Side-chain swaps in a minibinder against a 4'-phosphopantetheinyl transferase domain

The target is a 4'-phosphopantetheinyl transferase domain-containing protein from Bacillaceae.

Target sequence: MISVGIDLVDIERFKLALSRSGELFVSRILTTYEVEKYDSHQWAILFSAKECVIKIIKQLPKGFCLKDIQVDILPNNELLVTLRDPLYRQIDLPTNSVRGTYKKFKDCIVTHLIL

Starting binder sequence: GPLTKLEEERLPVRLIDLAARNIRTPEDYAFVSRLATDFMELDLSLEQVASRLVRFFRTRNPGLARRVRRIYRDSQ

Computed backbone of the complex, before any changes:
């Protein structure tokens, strides 16, 4: 079944959480690639995209980690989201990649993924 | 109590998310996917999102339509 994920992240609440838990947040949520490639002001977009994947998957496998999901920000507010092994091997999806978009909407980031 | 500004901004997304979790058919998928896209590109209001969801689902998934209607009413 093809599915839709949508998520909203409050930018200021995200920044506050980051300021309180920075290293712990980074180590649990972002891949090394994401930390090296993107600035902290973009991390809300990455997090929102990962939340969209969780909503699409519905049944998370044992041992699931948000670092199993890697997000690339593309031109024109587009996103490419890659499901890494072992996550991809543990779910029944037609592809290991998902496309979507994000938009800054007032004080929030809204992200939409389609599988 | 009245909703905060932030809670009001989040309601359209919550309604679309509710609908997405209740997709049953390819037609539901196409409709919800289009609604999400329109919401982001056209800055649809809460009323517009709720109205579109109710109109589409009232015969296809009456329970979902009632939940959307209730959430909208309670926000007013």
């Amino acid at each position: 079944m093809i599915s839709v994920g949508i998520d909203l992240v409050d930018i200021e609440r995200f920044k506050l959480a980051l300021s309180r838990s920075g290293e712990l947040f980074v180590s649990r949520i972002l891949t090394t690639y994401e930390v090296e490639k993107y600035d902290s002001h973009q991390w809300a977009i990455l997090f929102s995209a990962k939340e969209c994947v969780i909503k699409i998957i519905k049944q998370l496998p044992k041992g699931f980690c948000l670092k199993d999901i890697q997000v690339d920000i593309l031109p024109n507010n587009e996103l490419l989201v890659t499901l890494r092994d072992p996550l991809y091997r543990q779910i029944d999806l037609p592809t290991n990649s998902v496309r979507g978009t994000y938009k800054k909407f007032k004080d929030c980031i809204v992200t939409h993924l389609i599988l | 109590g009245p909703l905060t500004k932030l809670e009001e901004e989040r309601l359209p997304v919550r309604l679309i998310d509710l609908a997405a979790r209740n997709i049953r058919t390819p037609e539901d998928y196409a409709f919800v996917s289009r609604l999400a896209t329109d919401f982001m590109e056209l800055d649809l209001s809460l009323e517009q999102v709720a109205s579109r969801l109710v109109r589409f689902f009232r015969t296809r998934n009456p329970g979902l339509a009632r939940r959307v209607r209730r959430i909208y009413r309670d926000s007013q």

All structures and binding outcomes here are computed, not measured.

With Ile23Phe, would the binder hold the target more firmly? Prediction: no, less firmly. The binder's Ile23 sits in a loop and only grazes target Val4. The mutant yields no reliable bound structure, so the cause is uncertain, though the larger ring may fit poorly.

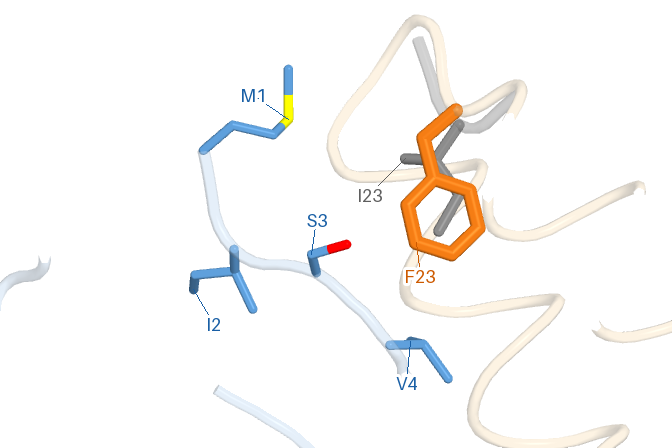
Ile23Phe overlaid on the earlier pose near target Ile2, Ser3 and Val4, with the old side chain gray, the new one orange and target residues blue. Dashes in these pictures mark polar contacts in a single prediction; some don't hold up in repeat predictions, and the text doesn't count them.

Is Val13Asp likely to make the binder stickier? Prediction: no, likely less sticky. Val13, in the binder's first helix, rests on target Ile6, Leu8 and Val110. With aspartate, the complex cannot be modelled with confidence. Burying a charge against this hydrophobic patch is probably costly.

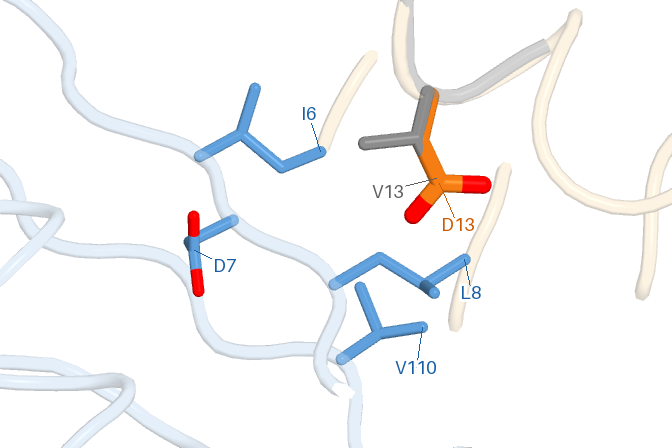
Val13Asp overlaid on the earlier pose near target Ile6, Asp7, Leu8 and Val110.

Would one expect Met40Trp to bind less well than the current lead, still the starting design? Prediction: yes, weaker binding is expected. From the binder's second helix, Met40 lies against target Tyr102, Lys103, Val110 and His112. Tryptophan gives no dependable pose, perhaps because a rigid double ring cannot follow the surface as flexible methionine does.

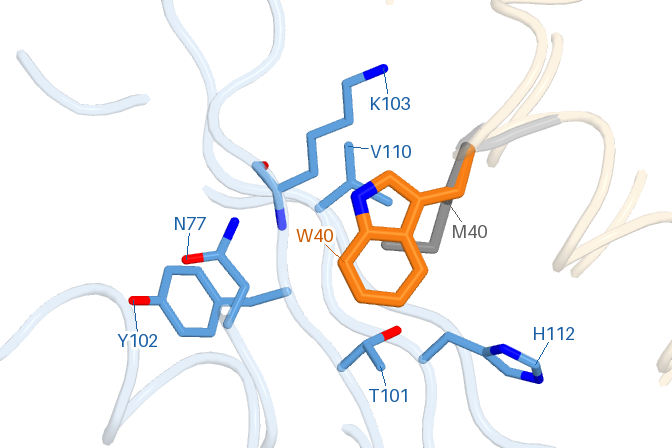
Met40Trp overlaid on the earlier pose near target Tyr102, Lys103, Val110 and His112.

Imagine changing only Glu9Arg. How would affinity compare? Prediction: much higher. Glu9, in the binder's first helix, only brushes target Leu8 and Lys106, whereas arginine lies against target Phe105 and Cys108. Its long side chain plausibly supplies missing packing, and its positive charge may suit the nearby target Asp107. This mutant becomes the current lead.

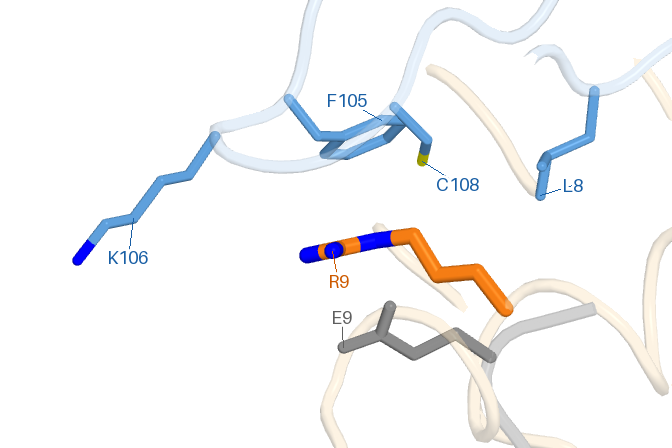
Glu9Arg with target Leu8, Phe105, Lys106 and Cys108.

Would Tyr29Gln make a stronger or weaker binder? Prediction: stronger. Tyr29, in the binder's second helix, covers target Ile2, Ser3 and Val4 and hydrogen-bonds to the backbone of target Leu115. Glutamine keeps that bond, adds another to the Ser3 backbone, and touches Ile2 and Ile114. Its amide can both donate and accept hydrogen bonds, which seems to suit these strands. The binder's Ser33 also gains a hydrogen bond to target His112. Gln29 joins Arg9 in the current lead.

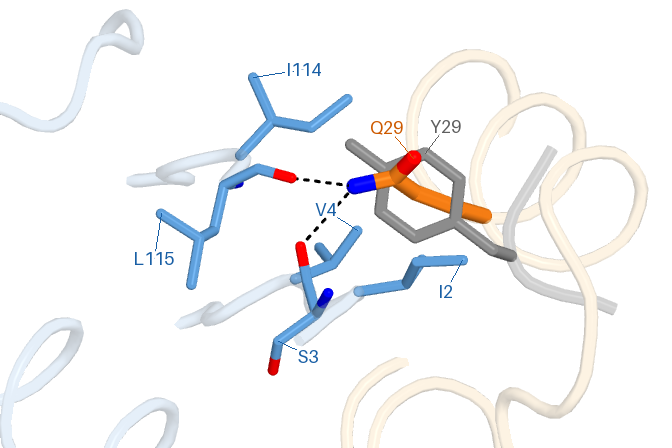
Tyr29Gln with target Ile2, Ser3, Val4, Ile114 and Leu115.

What does Phe39Trp do to affinity? Prediction: affinity falls. Either ring reaches from the binder's second helix to target Val110, so the extra bulk finds no new partner. Meanwhile, binder Asp17 loses contact with target Lys55, and binder Asp43 with target Phe105, suggesting that tryptophan nudges the fit elsewhere.

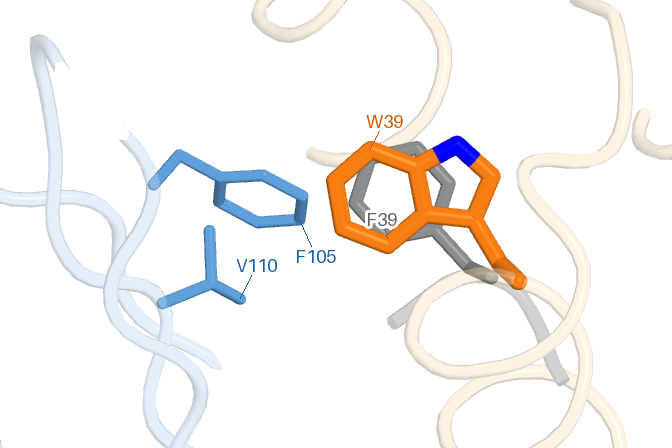
Phe39Trp with target Phe105 and Val110.

Would the binder grip more firmly with Leu6Met? Prediction: no, about as firmly as before. Early in the binder's first helix, both side chains meet target Asp10, Asp107 and Cys108. The mutant adds a backbone hydrogen bond to Asp107 without a clear benefit. The two similarly sized hydrophobic residues appear interchangeable, and the current lead keeps leucine.

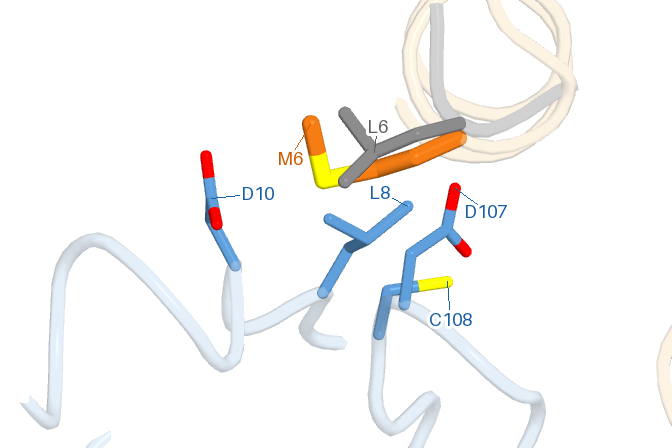
Leu6Met with target Leu8, Asp10, Asp107 and Cys108.

Are Arg10Gln and Asp17Thr together likely to make the binder stickier? Prediction: no, likely far less sticky. Both lie in the binder's first helix. Gln10 touches target Leu8 and hydrogen-bonds to its backbone, but gives up arginine's salt bridge to target Asp10. Thr17 hardly reaches target Ile6 and Lys55, which aspartate contacted. Removing charges near oppositely charged partners may explain the drop, but the two swaps cannot be separated.

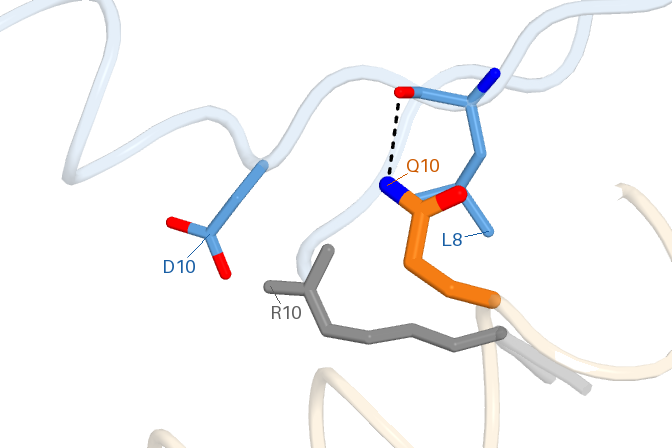
Arg10Gln with target Leu8 and Asp10.

Should Arg10Tyr with Ala20Ile bind less well than the current lead? Prediction: yes, much weaker binding is expected. Tyr10 forfeits the salt bridge to target Asp10 and only skims target Leu8. Farther along the binder's first helix, Ile20 extends alanine's contact with target Val4 to Gly5 and Ile6, while the binder's Ile23 loses Val4. Either swap could contribute.

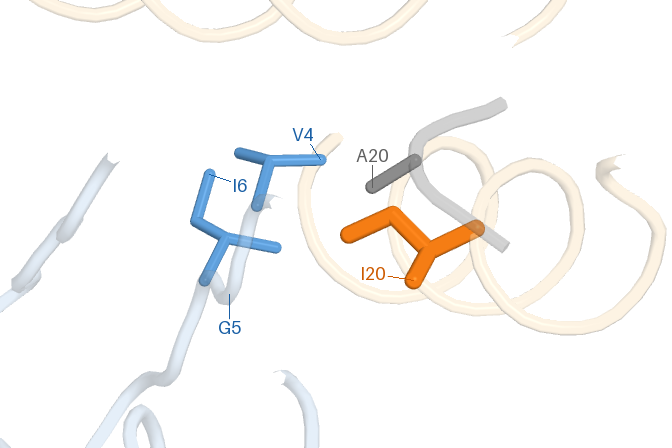
Ala20Ile, from the double mutant, with target Val4, Gly5 and Ile6.

Now take Ala20Ile alone. How would its affinity compare with the current lead's? Prediction: lower. Isoleucine again reaches target Val4, Gly5 and Ile6, but binder Asp17 comes away from Ile6 and binder Ile23 from Val4. A branched side chain may act as a wedge where alanine lets the helix sit close. The drop is smaller than the double mutant's, implying that Arg10Tyr carries its own cost.

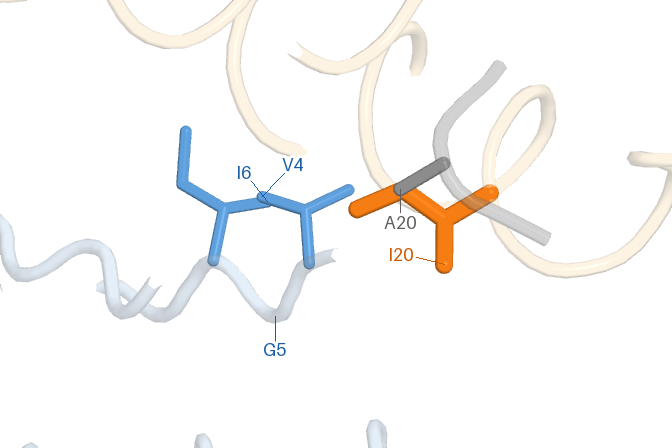
Ala20Ile alone with target Val4, Gly5 and Ile6.

Would Phe39Ile plus Met40Trp give a stronger or weaker binder? Prediction: weaker. In the binder's second helix, Ile39 no longer holds phenylalanine's contact with target Val110. Trp40 touches target Lys103, Phe105 and Val110 but abandons Tyr102 and His112, and binder Ser33 loses its hydrogen bond to His112. This agrees with the earlier Met40Trp result, although Phe39Ile may share the blame.

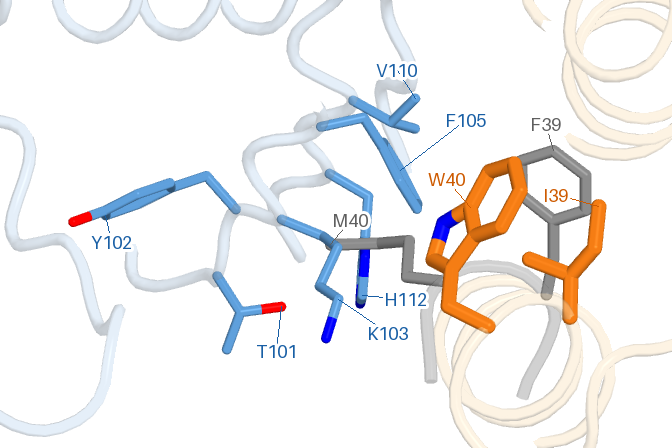
Phe39Ile and Met40Trp with target Tyr102, Lys103, Phe105, Val110 and His112.

How does affinity respond to Pro26Ala with Ala36Leu? Prediction: it falls sharply. Both are in the binder's second helix. Ala26 retains little of proline's contact with target Ile2. Leu36 keeps alanine's contact with target His112 and reaches target Ile6, but the binder's Val13 and Asp17 both lose Ile6. Leucine may be crowding out the first helix, though neither swap is tested alone.

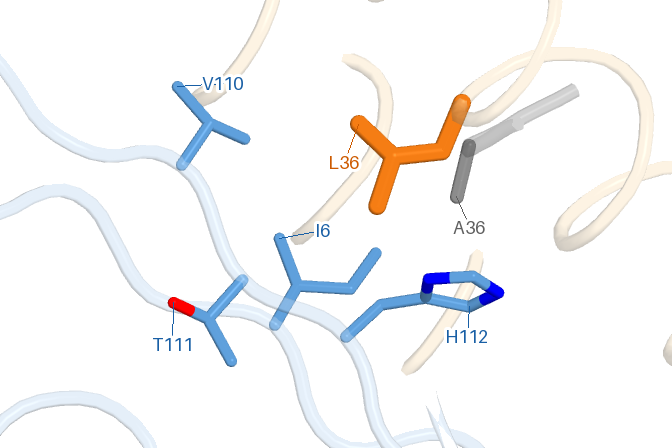
Ala36Leu with target Ile6, Val110, Thr111 and His112.

With Gln29Ser, would the binder hold on more firmly? Prediction: no, less firmly. Serine touches target Ile2 and hydrogen-bonds to its backbone, but loses glutamine's bonds to the target Ser3 and Leu115 backbones and its contact with Ile114. Polarity alone seems insufficient: the side chain probably needs the reach to bridge both strands.

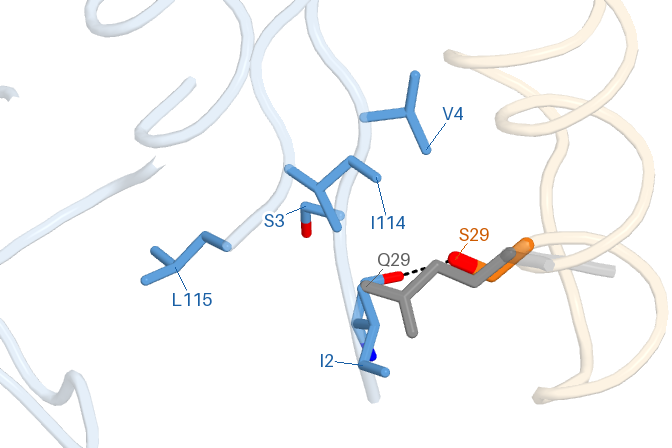
Gln29Ser with target Ile2, Ser3, Val4, Ile114 and Leu115.

Is Ala20Phe with Thr37Val likely to make the binder stickier? Prediction: no, likely far less sticky. Phe20 spreads from target Val4 onto Gly5, Ile6 and His112, while binder Ile23 loses target Ile2 and Val4. Position 37, in the binder's second helix, only grazes His112 with either residue. Crowding at position 20 would echo Ala20Ile, but a contribution from Thr37Val cannot be excluded.

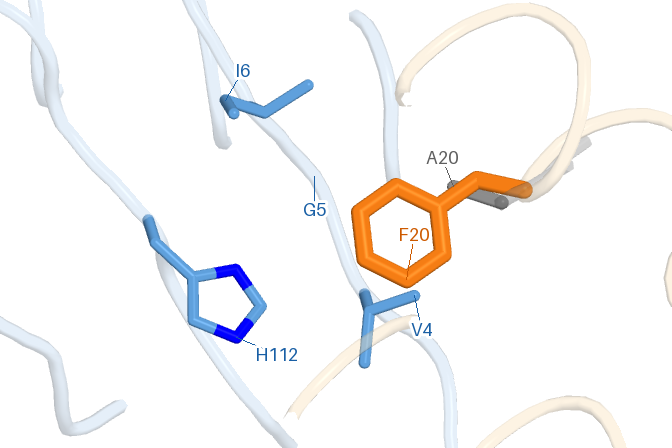
Ala20Phe with target Val4, Gly5, Ile6 and His112.

Would one anticipate Arg10Phe to bind less well than the current lead? Prediction: yes, weaker binding is anticipated. Phenylalanine makes only glancing contact with target Leu8 and cannot form arginine's salt bridge to target Asp10. The glutamine and tyrosine mutants lose the same bridge, which points to positive charge as the useful feature here.

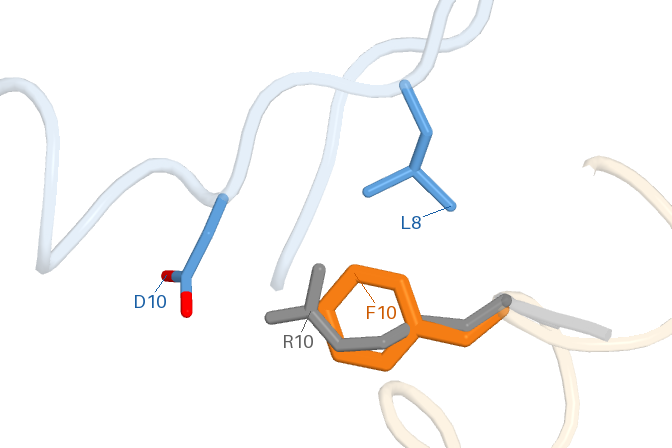
Arg10Phe with target Leu8 and Asp10.

Picture the current lead with Val13Tyr and Pro26Trp. How would affinity compare? Prediction: roughly unchanged. Tyr13 keeps target Ile6 and Leu8, gives up Val110, and adds contact with Asp7 and a hydrogen bond to Lys55. Trp26 scarcely meets target Ile2, against which proline rested. A gain and a loss may cancel, or both swaps may be neutral. Unlike aspartate, tyrosine still offers the hydrophobic patch a nonpolar face. Neither swap is kept.

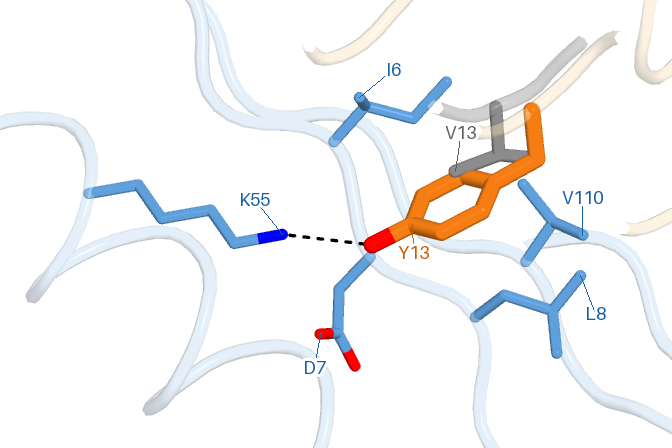
Val13Tyr with target Ile6, Asp7, Leu8, Lys55 and Val110.

Would Leu6Met with Ser33Gln make a stronger or weaker binder? Prediction: much weaker. Met6 keeps leucine's contacts with target Asp10, Asp107 and Cys108. In the binder's second helix, Gln33 touches target Val4 and Ile114 but lacks serine's hydrogen bond to target His112, and binder Gln29 loses Ile114. Since Leu6Met alone is about neutral, Ser33Gln is the likelier cause, perhaps through those lost contacts.

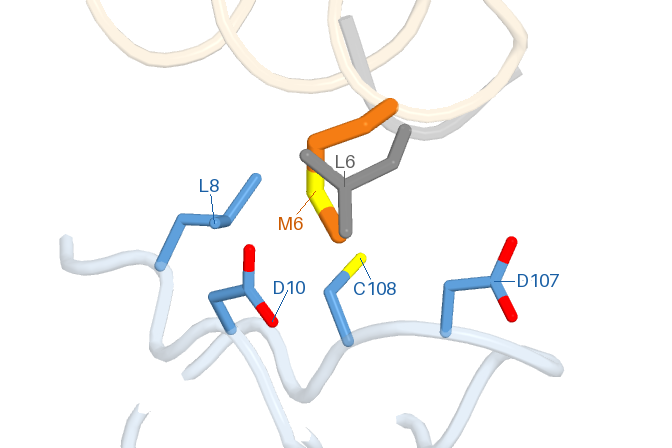
Leu6Met, from the double mutant, with target Leu8, Asp10, Asp107 and Cys108.

What happens to affinity with Pro12Asn and Ser33His? Prediction: affinity rises. His33 preserves serine's hydrogen bond to target His112 and its contact with target Ile114, and also rests against His112. Binder position 12 makes no lasting target contact with either residue, but removing a proline may steady the first helix. Both effects are plausible, and neither is isolated. Both swaps enter the current lead.

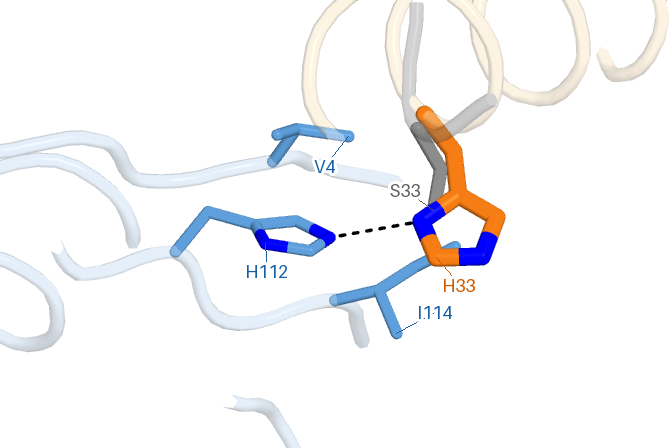
Ser33His with target Val4, His112 and Ile114.

That mutant is the best design overall. It carries Glu9Arg, Pro12Asn, Tyr29Gln and Ser33His, has a confidently modelled interface, and is predicted to bind far better than the starting design.

Final binder sequence: GPLTKLEERRLNVRLIDLAARNIRTPEDQAFVHRLATDFMELDLSLEQVASRLVRFFRTRNPGLARRVRRIYRDSQ

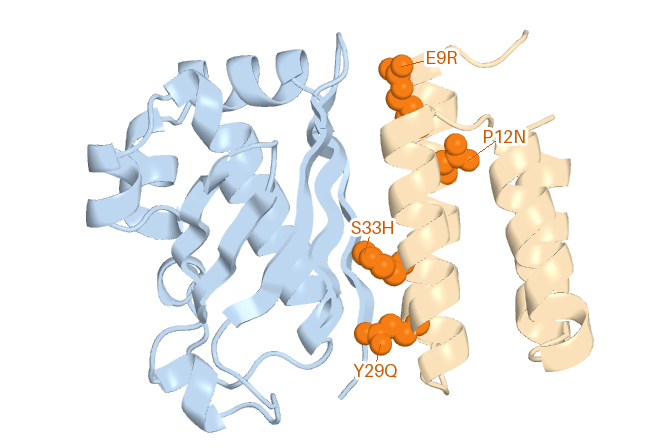
The final complex, with the target pale blue, the binder pale orange and side chains that differ from the start as orange spheres.

Against this target, the predictions favor two helices lying close to its strands. On the binder's first helix, they favor long, positive side chains at positions 9 and 10. In the final model, Arg9 lies against target Phe105 and forms a salt bridge with Asp107, while Arg10 pairs with target Asp10. Binder position 6 accepts leucine or methionine, and position 13 appears to need a nonpolar surface for target Ile6 and Leu8.

On the second helix, the predictions favor Gln29 to bridge the target Ser3 and Leu115 backbones, and a residue at 33 that hydrogen-bonds to target His112, with histidine in the best design. They also favor keeping Phe39 against target Val110 and flexible Met40 across target Tyr102, Lys103, Val110 and His112.

The changes to avoid, by these predictions, are aspartate at binder position 13, loss of the charge at 10, phenylalanine at 23, serine at 29, tryptophan at 39 or 40, and probably glutamine at 33. Alanine is favored at 20 and, less certainly, at 36, where larger side chains touch more of the target but appear to displace their neighbors.